User: What surface does this 92-residue minibinder cover on its target, a bacterial SUKH-4 immunity protein?

Target: MDLVKCLQTDGVTILKERQKEEKNLEKIYENELPLLLDNEHEKIYFVKFADEMPEIRIPFGDFLCFGKIGFEKQYFVIDKEGKIFKYDFYYENESNLVFVNSSLTAFYRSYCRYMAGVFMYKAHQKEEDFPMEAEVERITEFIKSFDPAAVENEQTYWSDQLFILEDGFAHLIHNAVDRMLGMPKHNYQQKKKNK

Starting binder: AYRLIRKILFALNMFYGMPFSEEEEEKGEELADLLEKFIIMSERGASPESLEEVFEQIKEVTEEFAEIIKNPLVKAFLEVALEELEGVDVLD

Folding the sequences together gives this model.
């Protein structure tokens, strides 16, 4: 994935396009996250991470950008203190900076634990009563143990991601697979119509 | 509709790693932008009329995307999403 091209298409000011050897803070970024993400995250579905971290200028200051979030105009960025944010431009001249994690290491741990929860949910997607609430609680407590700011309130990135994970999405994917295979609709819906 | 739209956006983003043509990628981004717009407008208390306008655009773009997408699973997902969207009220 060409992160510089994505940023250019979205009209983001780029200060340096391809940056591999910069500052002590960037050395931390390179040692852990990209290597592990290359091994696993070529298979992830909603974030594409880059090997290079272009420096960008946005209304909130200067940041290193290291990932694009799905089909959205949203990016993971790192400030000069090493804090992780989601940079989110919404519509013409409107943008937002959402706190993610206090450090890149905390981001890595949070992301990997969250994705383990996503894979667990996917593995149990045919179970109507799978207790996703309990798994979300475990993920929340895990993140809180090393980065309480990341789940401090409902407005942080991880709190929002955990909310939607708990709310569930499996029925959309399950019904899509059934439709693709030409299977009839699930009988459970008829028994639940009167409730 | 708010909770459904959040689920659709989350599930849509799970297909991001698949190979898409440039046309398919652009349509996916168009849909994601509308889904996010609805979510944020809802969170900020936008008027029912404004929400309904975006909601109708979401349904239109979902249908357009389903018509051009080649991957049968993604196509089936978009069809299921459209059926779910047609079955709910904007404010529910």
């Amino acid at each position: 994935m060409d992160l510089v091209k994505c940023l250019q298409t979205d009209g983001v000011t780029i200060l340096k396009e391809r940056q591999k050897e910069e500052k002590n803070l960037e050395k931390i970024y390179e040692n852990e996250l990209p290597l592990l993400l290359d091994n696993e995250h070529e298979k992830i579905y909603f974030v594409k991470f880059a090997d290079e971290m272009p420096e960008i200028r946005i209304p909130f200051g200067d940041f290193l950008c290291f990932g694009k979030i799905g089909f959205e105009k949203q990016y993971f960025v790192i400030d000069k203190e090493g804090k992780i944010f989601k940079y989110d431009f919404y519509y013409e001249n409107e943008s937002n900076l959402v706190f993610v994690n206090s450090s890149l290491t905390a981001f890595y741990r949070s992301y990997c634990r969250y994705m383990a929860g996503v894979f667990m949910y996917k593995a149990h997607q045919k179970e109507e009563d799978f207790p996703m609430e309990a798994e979300v609680e475990r993920i929340t407590e895990f993140i809180k143990s090393f980065d309480p700011a990341a789940v401090e309130n409902e407005q942080t990135y991880w709190s929002d991601q955990l909310f939607i994970l708990e709310d569930g999405f499996a029925h959309l994917i399950h019904n899509a697979v059934d439709r693709m295979l030409g299977m009839p609709k699930h009988n459970y819906q008829q028994k639940k119509k009167n409730k | 509709a708010y909770r459904l739209i959040r689920k659709i956006l989350f599930a849509l983003n799970m297909f991001y790693g698949m190979p898409f043509s440039e046309e398919e990628e652009e349509k996916g981004e168009e849909l994601a932008d509308l889904l996010e717009k609805f979510i944020i407008m809802s969170e900020r208390g936008a008027s029912p009329e404004s929400l309904e306008e975006v909601f109708e655009q979401i349904k239109e773009v979902t249908e357009e995307f389903a018509e051009i997408i080649k991957n049968p699973l993604v196509k089936a997902f978009l069809e299921v999403a459209l059926e779910e969207l047609e079955g709910v009220d904007v404010l529910d």

Expert: It covers a stretch of loops and a neighboring helical surface. Binder helix 2 lies along the target loops bearing Phe71, Glu72 and Tyr90, while helix 4 meets the target helix running from Leu172 to Met180. Helix 1 spans both regions. All structures and binding effects here come from computation, not from experiment.

User: What does L73D do in the first trial?

Expert: Binder Leu73, in helix 4, rests against target Ala176, Val177 and Met180. Aspartate is predicted to impair binding severely. The variant has no reliable placement, probably because a charge is costly to bury against this nonpolar patch. The starting design remains the current lead.

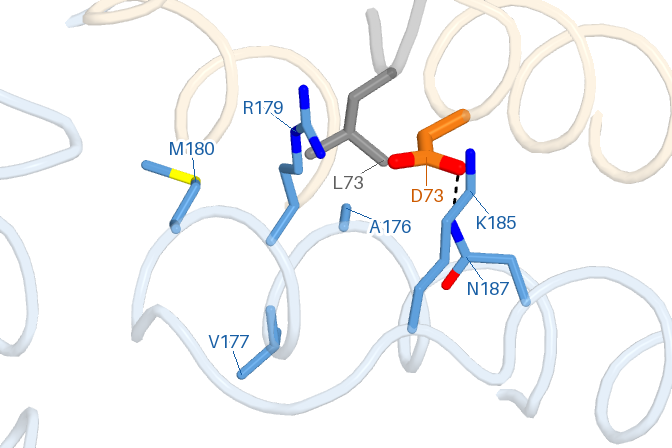
L73D near target Ala176, Val177 and Met180, with the old side chain gray, the new one orange and target residues blue. Dashes in these pictures mark polar contacts in a single prediction; the discussion ignores those that don't recur across predictions.

User: What about F15W?

Expert: Phe15, in binder helix 1, touches target Ile173. The variant scores far below the current lead. Its binding geometry is uncertain, but the larger indole ring may not fit where the phenyl ring sits.

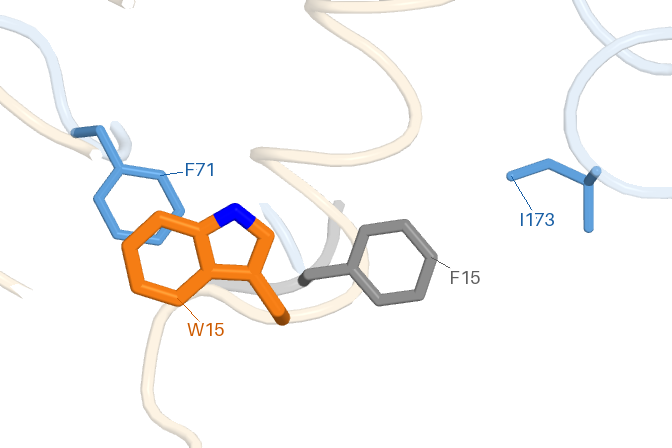
F15W laid onto the earlier pose, beside target Phe71 and Ile173.

User: And A32Y?

Expert: Ala32, in binder helix 2, lies against target Phe71 and Glu72. Tyrosine is predicted to diminish binding sharply. No dependable complex emerges; plausibly the helix passes too close to this loop to admit a ring.

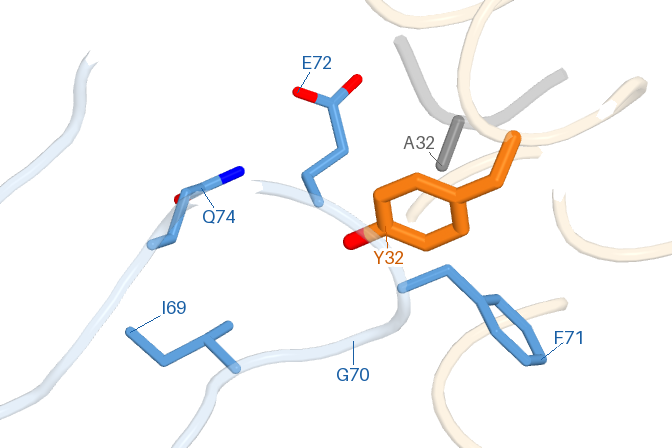
A32Y beside target Gly70, Phe71 and Glu72.

User: How do A32N, P72L and V80W fare together?

Expert: Binder Ala32 faces that same loop. In helix 4, Pro72 touches target Met180, and Val80 meets target Leu172, Asn175 and Arg179. The combination scores far below the current lead and cannot be placed with confidence. All three side chains grow, so crowding is possible, but no single mutation can be blamed.

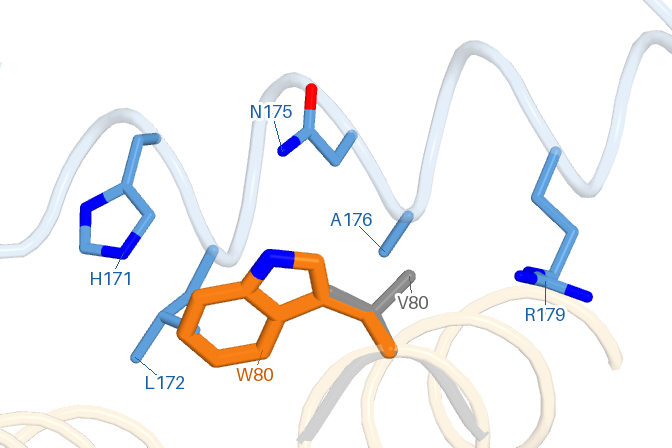
V80W laid onto the earlier pose, near target Leu172, Asn175 and Arg179.

User: What happens with F10L, N13V and A76S?

Expert: Binder Phe10 contacts target Ile164 and Phe169. Asn13, also in helix 1, hydrogen-bonds to target Glu72 and the Phe71 backbone, while Ala76 in helix 4 meets target Ala176, Arg179 and Met180. This set is predicted to impair binding greatly, leaving no trustworthy pose. Valine cannot make asparagine's side-chain hydrogen bonds, which may contribute, though the effects are not separable.

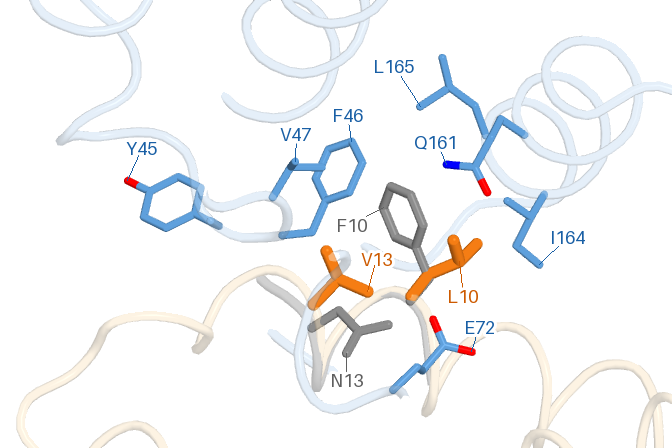
F10L and N13V laid onto the earlier pose, near target Phe46, Glu72 and Ile164.

User: What does I8V do?

Expert: Ile8, in binder helix 1, only grazes target Leu172. Valine is predicted to improve binding, and this variant becomes the current lead. Val8 is just as peripheral, but binder Lys7, Phe10 and Ala11 gain contacts with target Phe169, Gln161 and Leu172, respectively. Others disappear, including the salt bridge from binder Asp33 to target Lys73. The smaller side chain may let helix 1 settle differently.

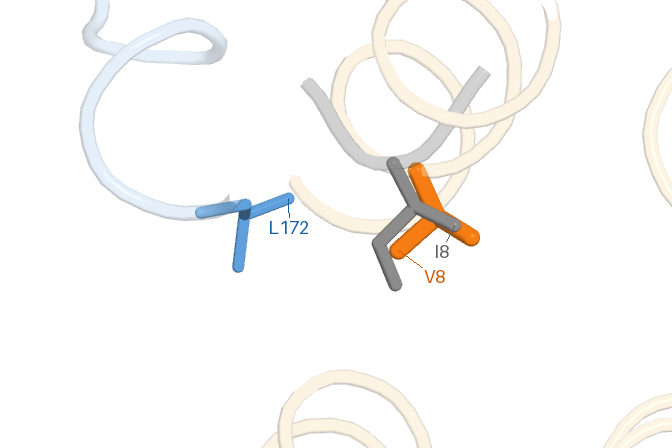
I8V beside target Leu172.

User: How about G28A?

Expert: Gly28, in binder helix 2, brushes target Phe71. Alanine scores below the current lead. Its methyl group reaches Phe71, but binder Ala11 loses target Leu172, and binder Met14 loses target Phe46 and Met115. The added contact may come at the cost of nudging helix 1 away.

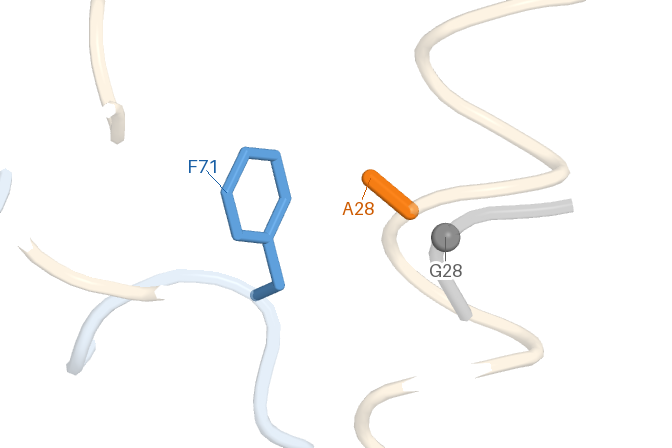
G28A beside target Phe71.

User: And Y16S?

Expert: Tyr16, in binder helix 1, touches target Lys48, Lys68, Gly70 and Phe71, with a backbone hydrogen bond to Lys48. Serine is predicted to boost binding and is carried forward. It keeps only the Gly70 and Phe71 contacts, so the contacts alone do not explain the gain. Perhaps a small residue sits more easily against this loop.

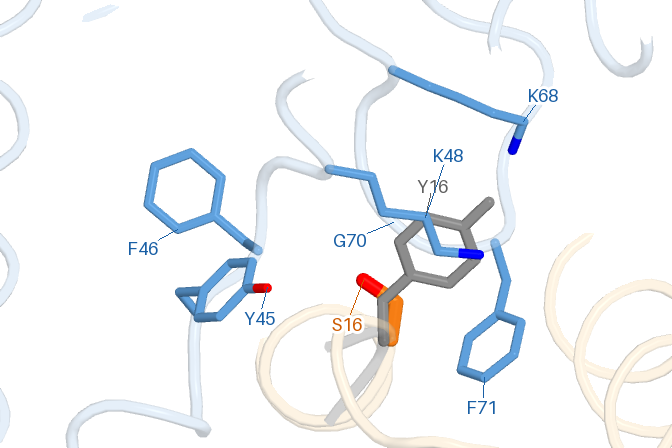
Y16S among target Lys48, Lys68, Gly70 and Phe71.

User: What comes of L9R, L73I and V80Y?

Expert: Binder Leu9, in helix 1, touches target Glu72. Leu73 covers its nonpolar patch, and Val80 now meets target Asn175 and Arg179. The variant scores about level with the current lead and is not adopted. Arg9 forms a salt bridge with Glu72, and Tyr80 hydrogen-bonds to Asn175. However, Ile73 retains only target Met180, and binder Asn13 loses its bond to the target Phe71 backbone. Gains and losses may cancel.

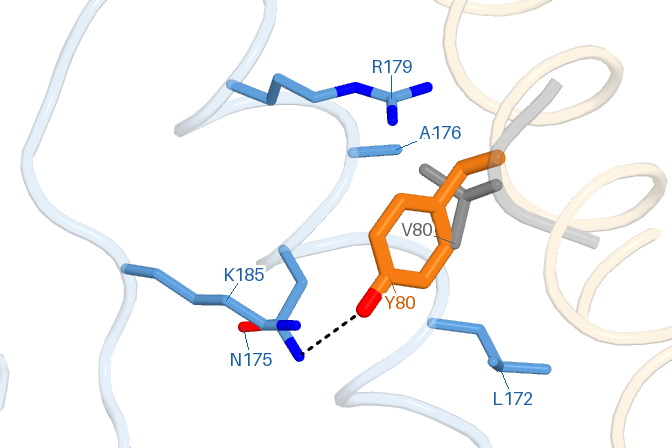
V80Y near target Leu172, Asn175, Ala176 and Arg179.

User: What about K7R, A76G and E84K?

Expert: Binder Lys7, in helix 1, lies along target Ile164, Asp167, Gly168 and Phe169, hydrogen-bonding to the Asp167 backbone. In helix 4, Ala76 meets target Ala176, Arg179 and Met180, and Glu84 touches target Leu172. Together the mutations are predicted to diminish binding heavily, and the pose is unresolved. Glycine could loosen the helix, or the charge reversal or bulkier arginine could interfere; none is tested alone.

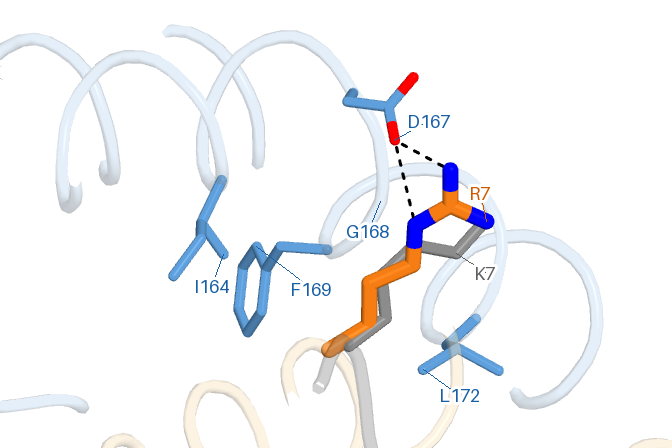
K7R near target Ile164, Asp167, Gly168 and Phe169.

User: How does A32L fare?

Expert: In the current lead, binder Ala32 touches target Phe71. Leucine scores far below alanine, without a credible bound arrangement. As with tyrosine, the likely problem is space, since even a purely nonpolar replacement does poorly.

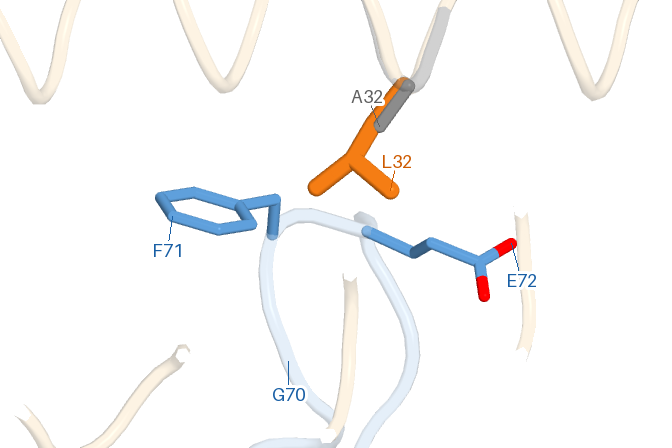
A32L laid onto the earlier pose, beside target Gly70, Phe71 and Glu72.

User: And F20I?

Expert: Phe20, in the binder loop after helix 1, leans on target Phe71. Isoleucine is predicted to impair binding substantially. It makes no lasting target contact, the binder shifts, and binder Lys7 and Ala11 lose contacts on the target's helical surface. A side chain branched close to the backbone may be poorly shaped to reach Phe71.

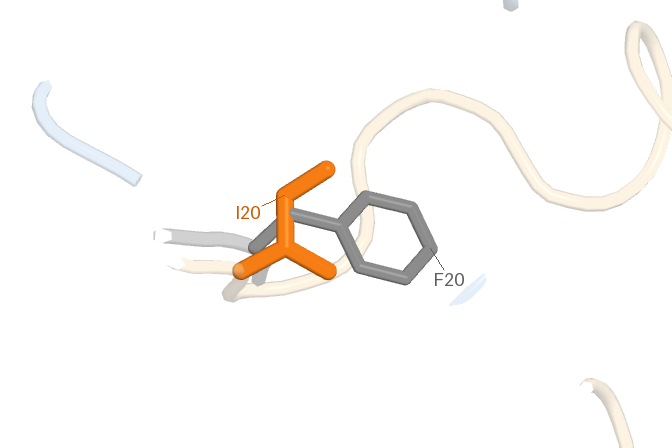
F20I, with the old binder laid onto the new pose.

User: What does E36N do?

Expert: Glu36, in binder helix 2, touches target Tyr90, hydrogen-bonds to target Gln74 and sits near target Glu72. Asparagine scores above the current lead and is kept. It preserves the Tyr90 contact and hydrogen-bonds to Glu72. The likely benefit is that a neutral hydrogen-bond donor replaces one of two mutually repelling negative charges.

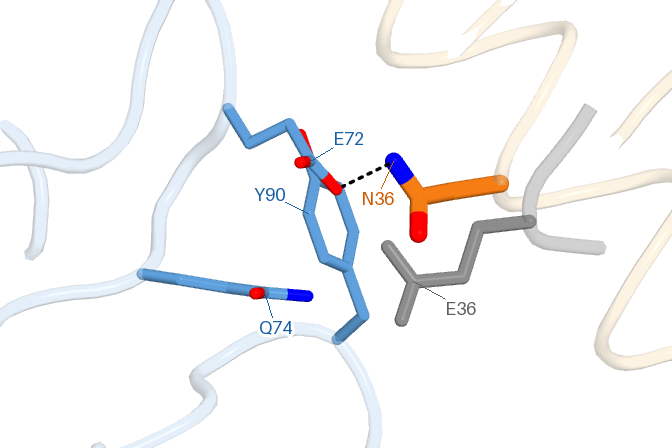
E36N among target Glu72, Gln74 and Tyr90.

User: What happens with N13K?

Expert: Binder Asn13 touches target Gly70 and hydrogen-bonds to target Glu72 and the Phe71 backbone. Lysine is predicted to diminish binding greatly. It gains a salt bridge with Glu72 and reaches target Phe46 and Ile69, but the backbone bond goes, and binder Lys7, Phe10 and Ala11 each lose a contact. The long side chain probably disturbs the seating of helix 1 more than the charge pair can repay.

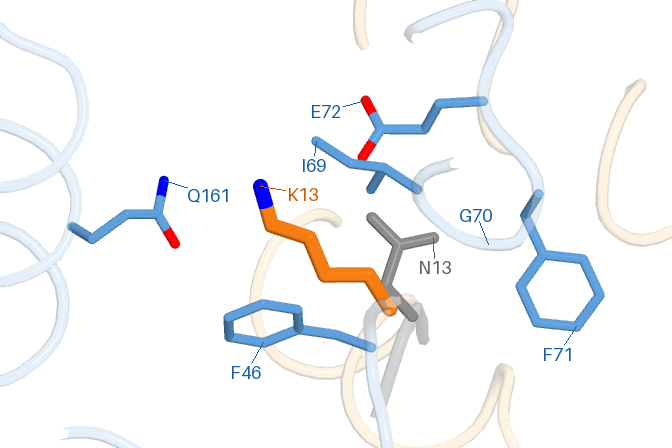
N13K near target Phe46, Ile69, Phe71 and Glu72.

User: And V8I?

Expert: Binder Val8 has only a glancing contact with target Leu172. Restoring isoleucine scores far below the current lead, so valine stays. Ile8 is equally marginal, and binder Met14 loses target Phe46. The direction agrees with the earlier trial here and suggests an indirect packing effect, though the contacts hardly explain its size.

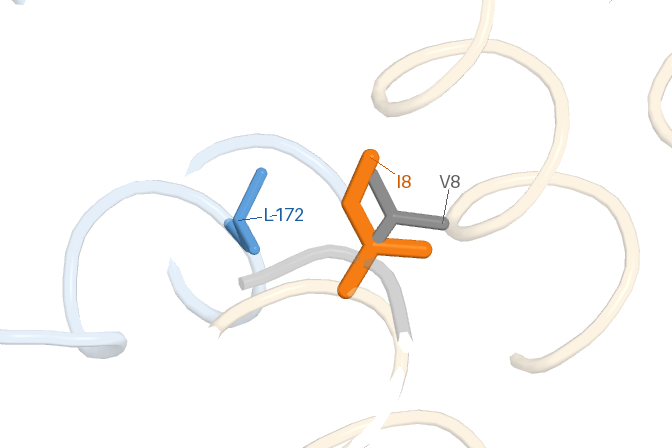
V8I beside target Leu172.

User: How do F10H, M18L and F20L fare together?

Expert: Binder Phe10 contacts target Gln161, Ile164 and Phe169. In the binder loop, Met18 touches target Glu42, and Phe20 meets target Phe71. The trio is predicted to improve binding and joins the current lead. His10 hydrogen-bonds to Gln161 while staying against Ile164 and Phe169. Leu18 skims target Lys43, and Leu20 holds the Phe71 contact that isoleucine loses. Histidine may help by combining a flat ring with a polar group, but the credit cannot be divided.

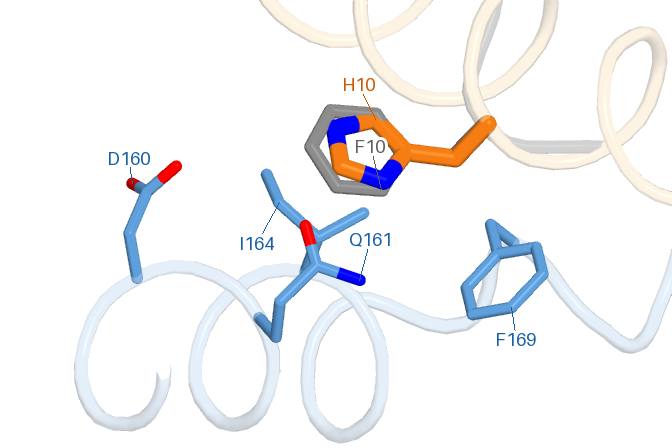
F10H near target Asp160, Gln161, Ile164 and Phe169.

User: Which design is best overall?

Expert: The one carrying I8V, F10H, Y16S, M18L, F20L and E36N. It scores far above the start, and its interface is predicted with confidence.

Final binder: AYRLIRKVLHALNMFSGLPLSEEEEEKGEELADLLNKFIIMSERGASPESLEEVFEQIKEVTEEFAEIIKNPLVKAFLEVALEELEGVDVLD

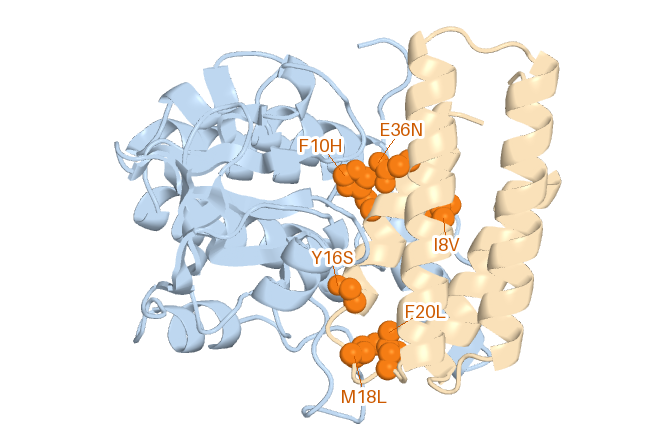
The final complex, with the target pale blue, the binder pale orange and side chains that differ from the start as orange spheres.

User: So what does this target want from a binder?

Expert: The predictions favor a close fit around target Phe71 and Glu72. On the binder, that means asparagine at 13 for hydrogen bonding, alanine at the apparently tight position 32, serine over tyrosine at 16, and a neutral amide over an acid at 36. Position 20 suits phenylalanine or leucine, both of which reach target Phe71.

Against the target's helical surface, they favor nonpolar contacts from binder Phe15, Leu73 and Ala76, with valine at the peripheral position 8 and room for histidine at 10. Binder Met14 also fills a hydrophobic pocket, and salt bridges link binder Arg3 to target Asp167, Arg6 to target Asp160, and Glu79 and Glu83 to target Arg179, although no trial tests these positions.

The predictions argue against aspartate at binder position 73, extra bulk at 15, 28 or 32, lysine at 13, and isoleucine at 8 or 20. Above all, they disfavor gaining a local contact at the expense of helix 1's fit across the target.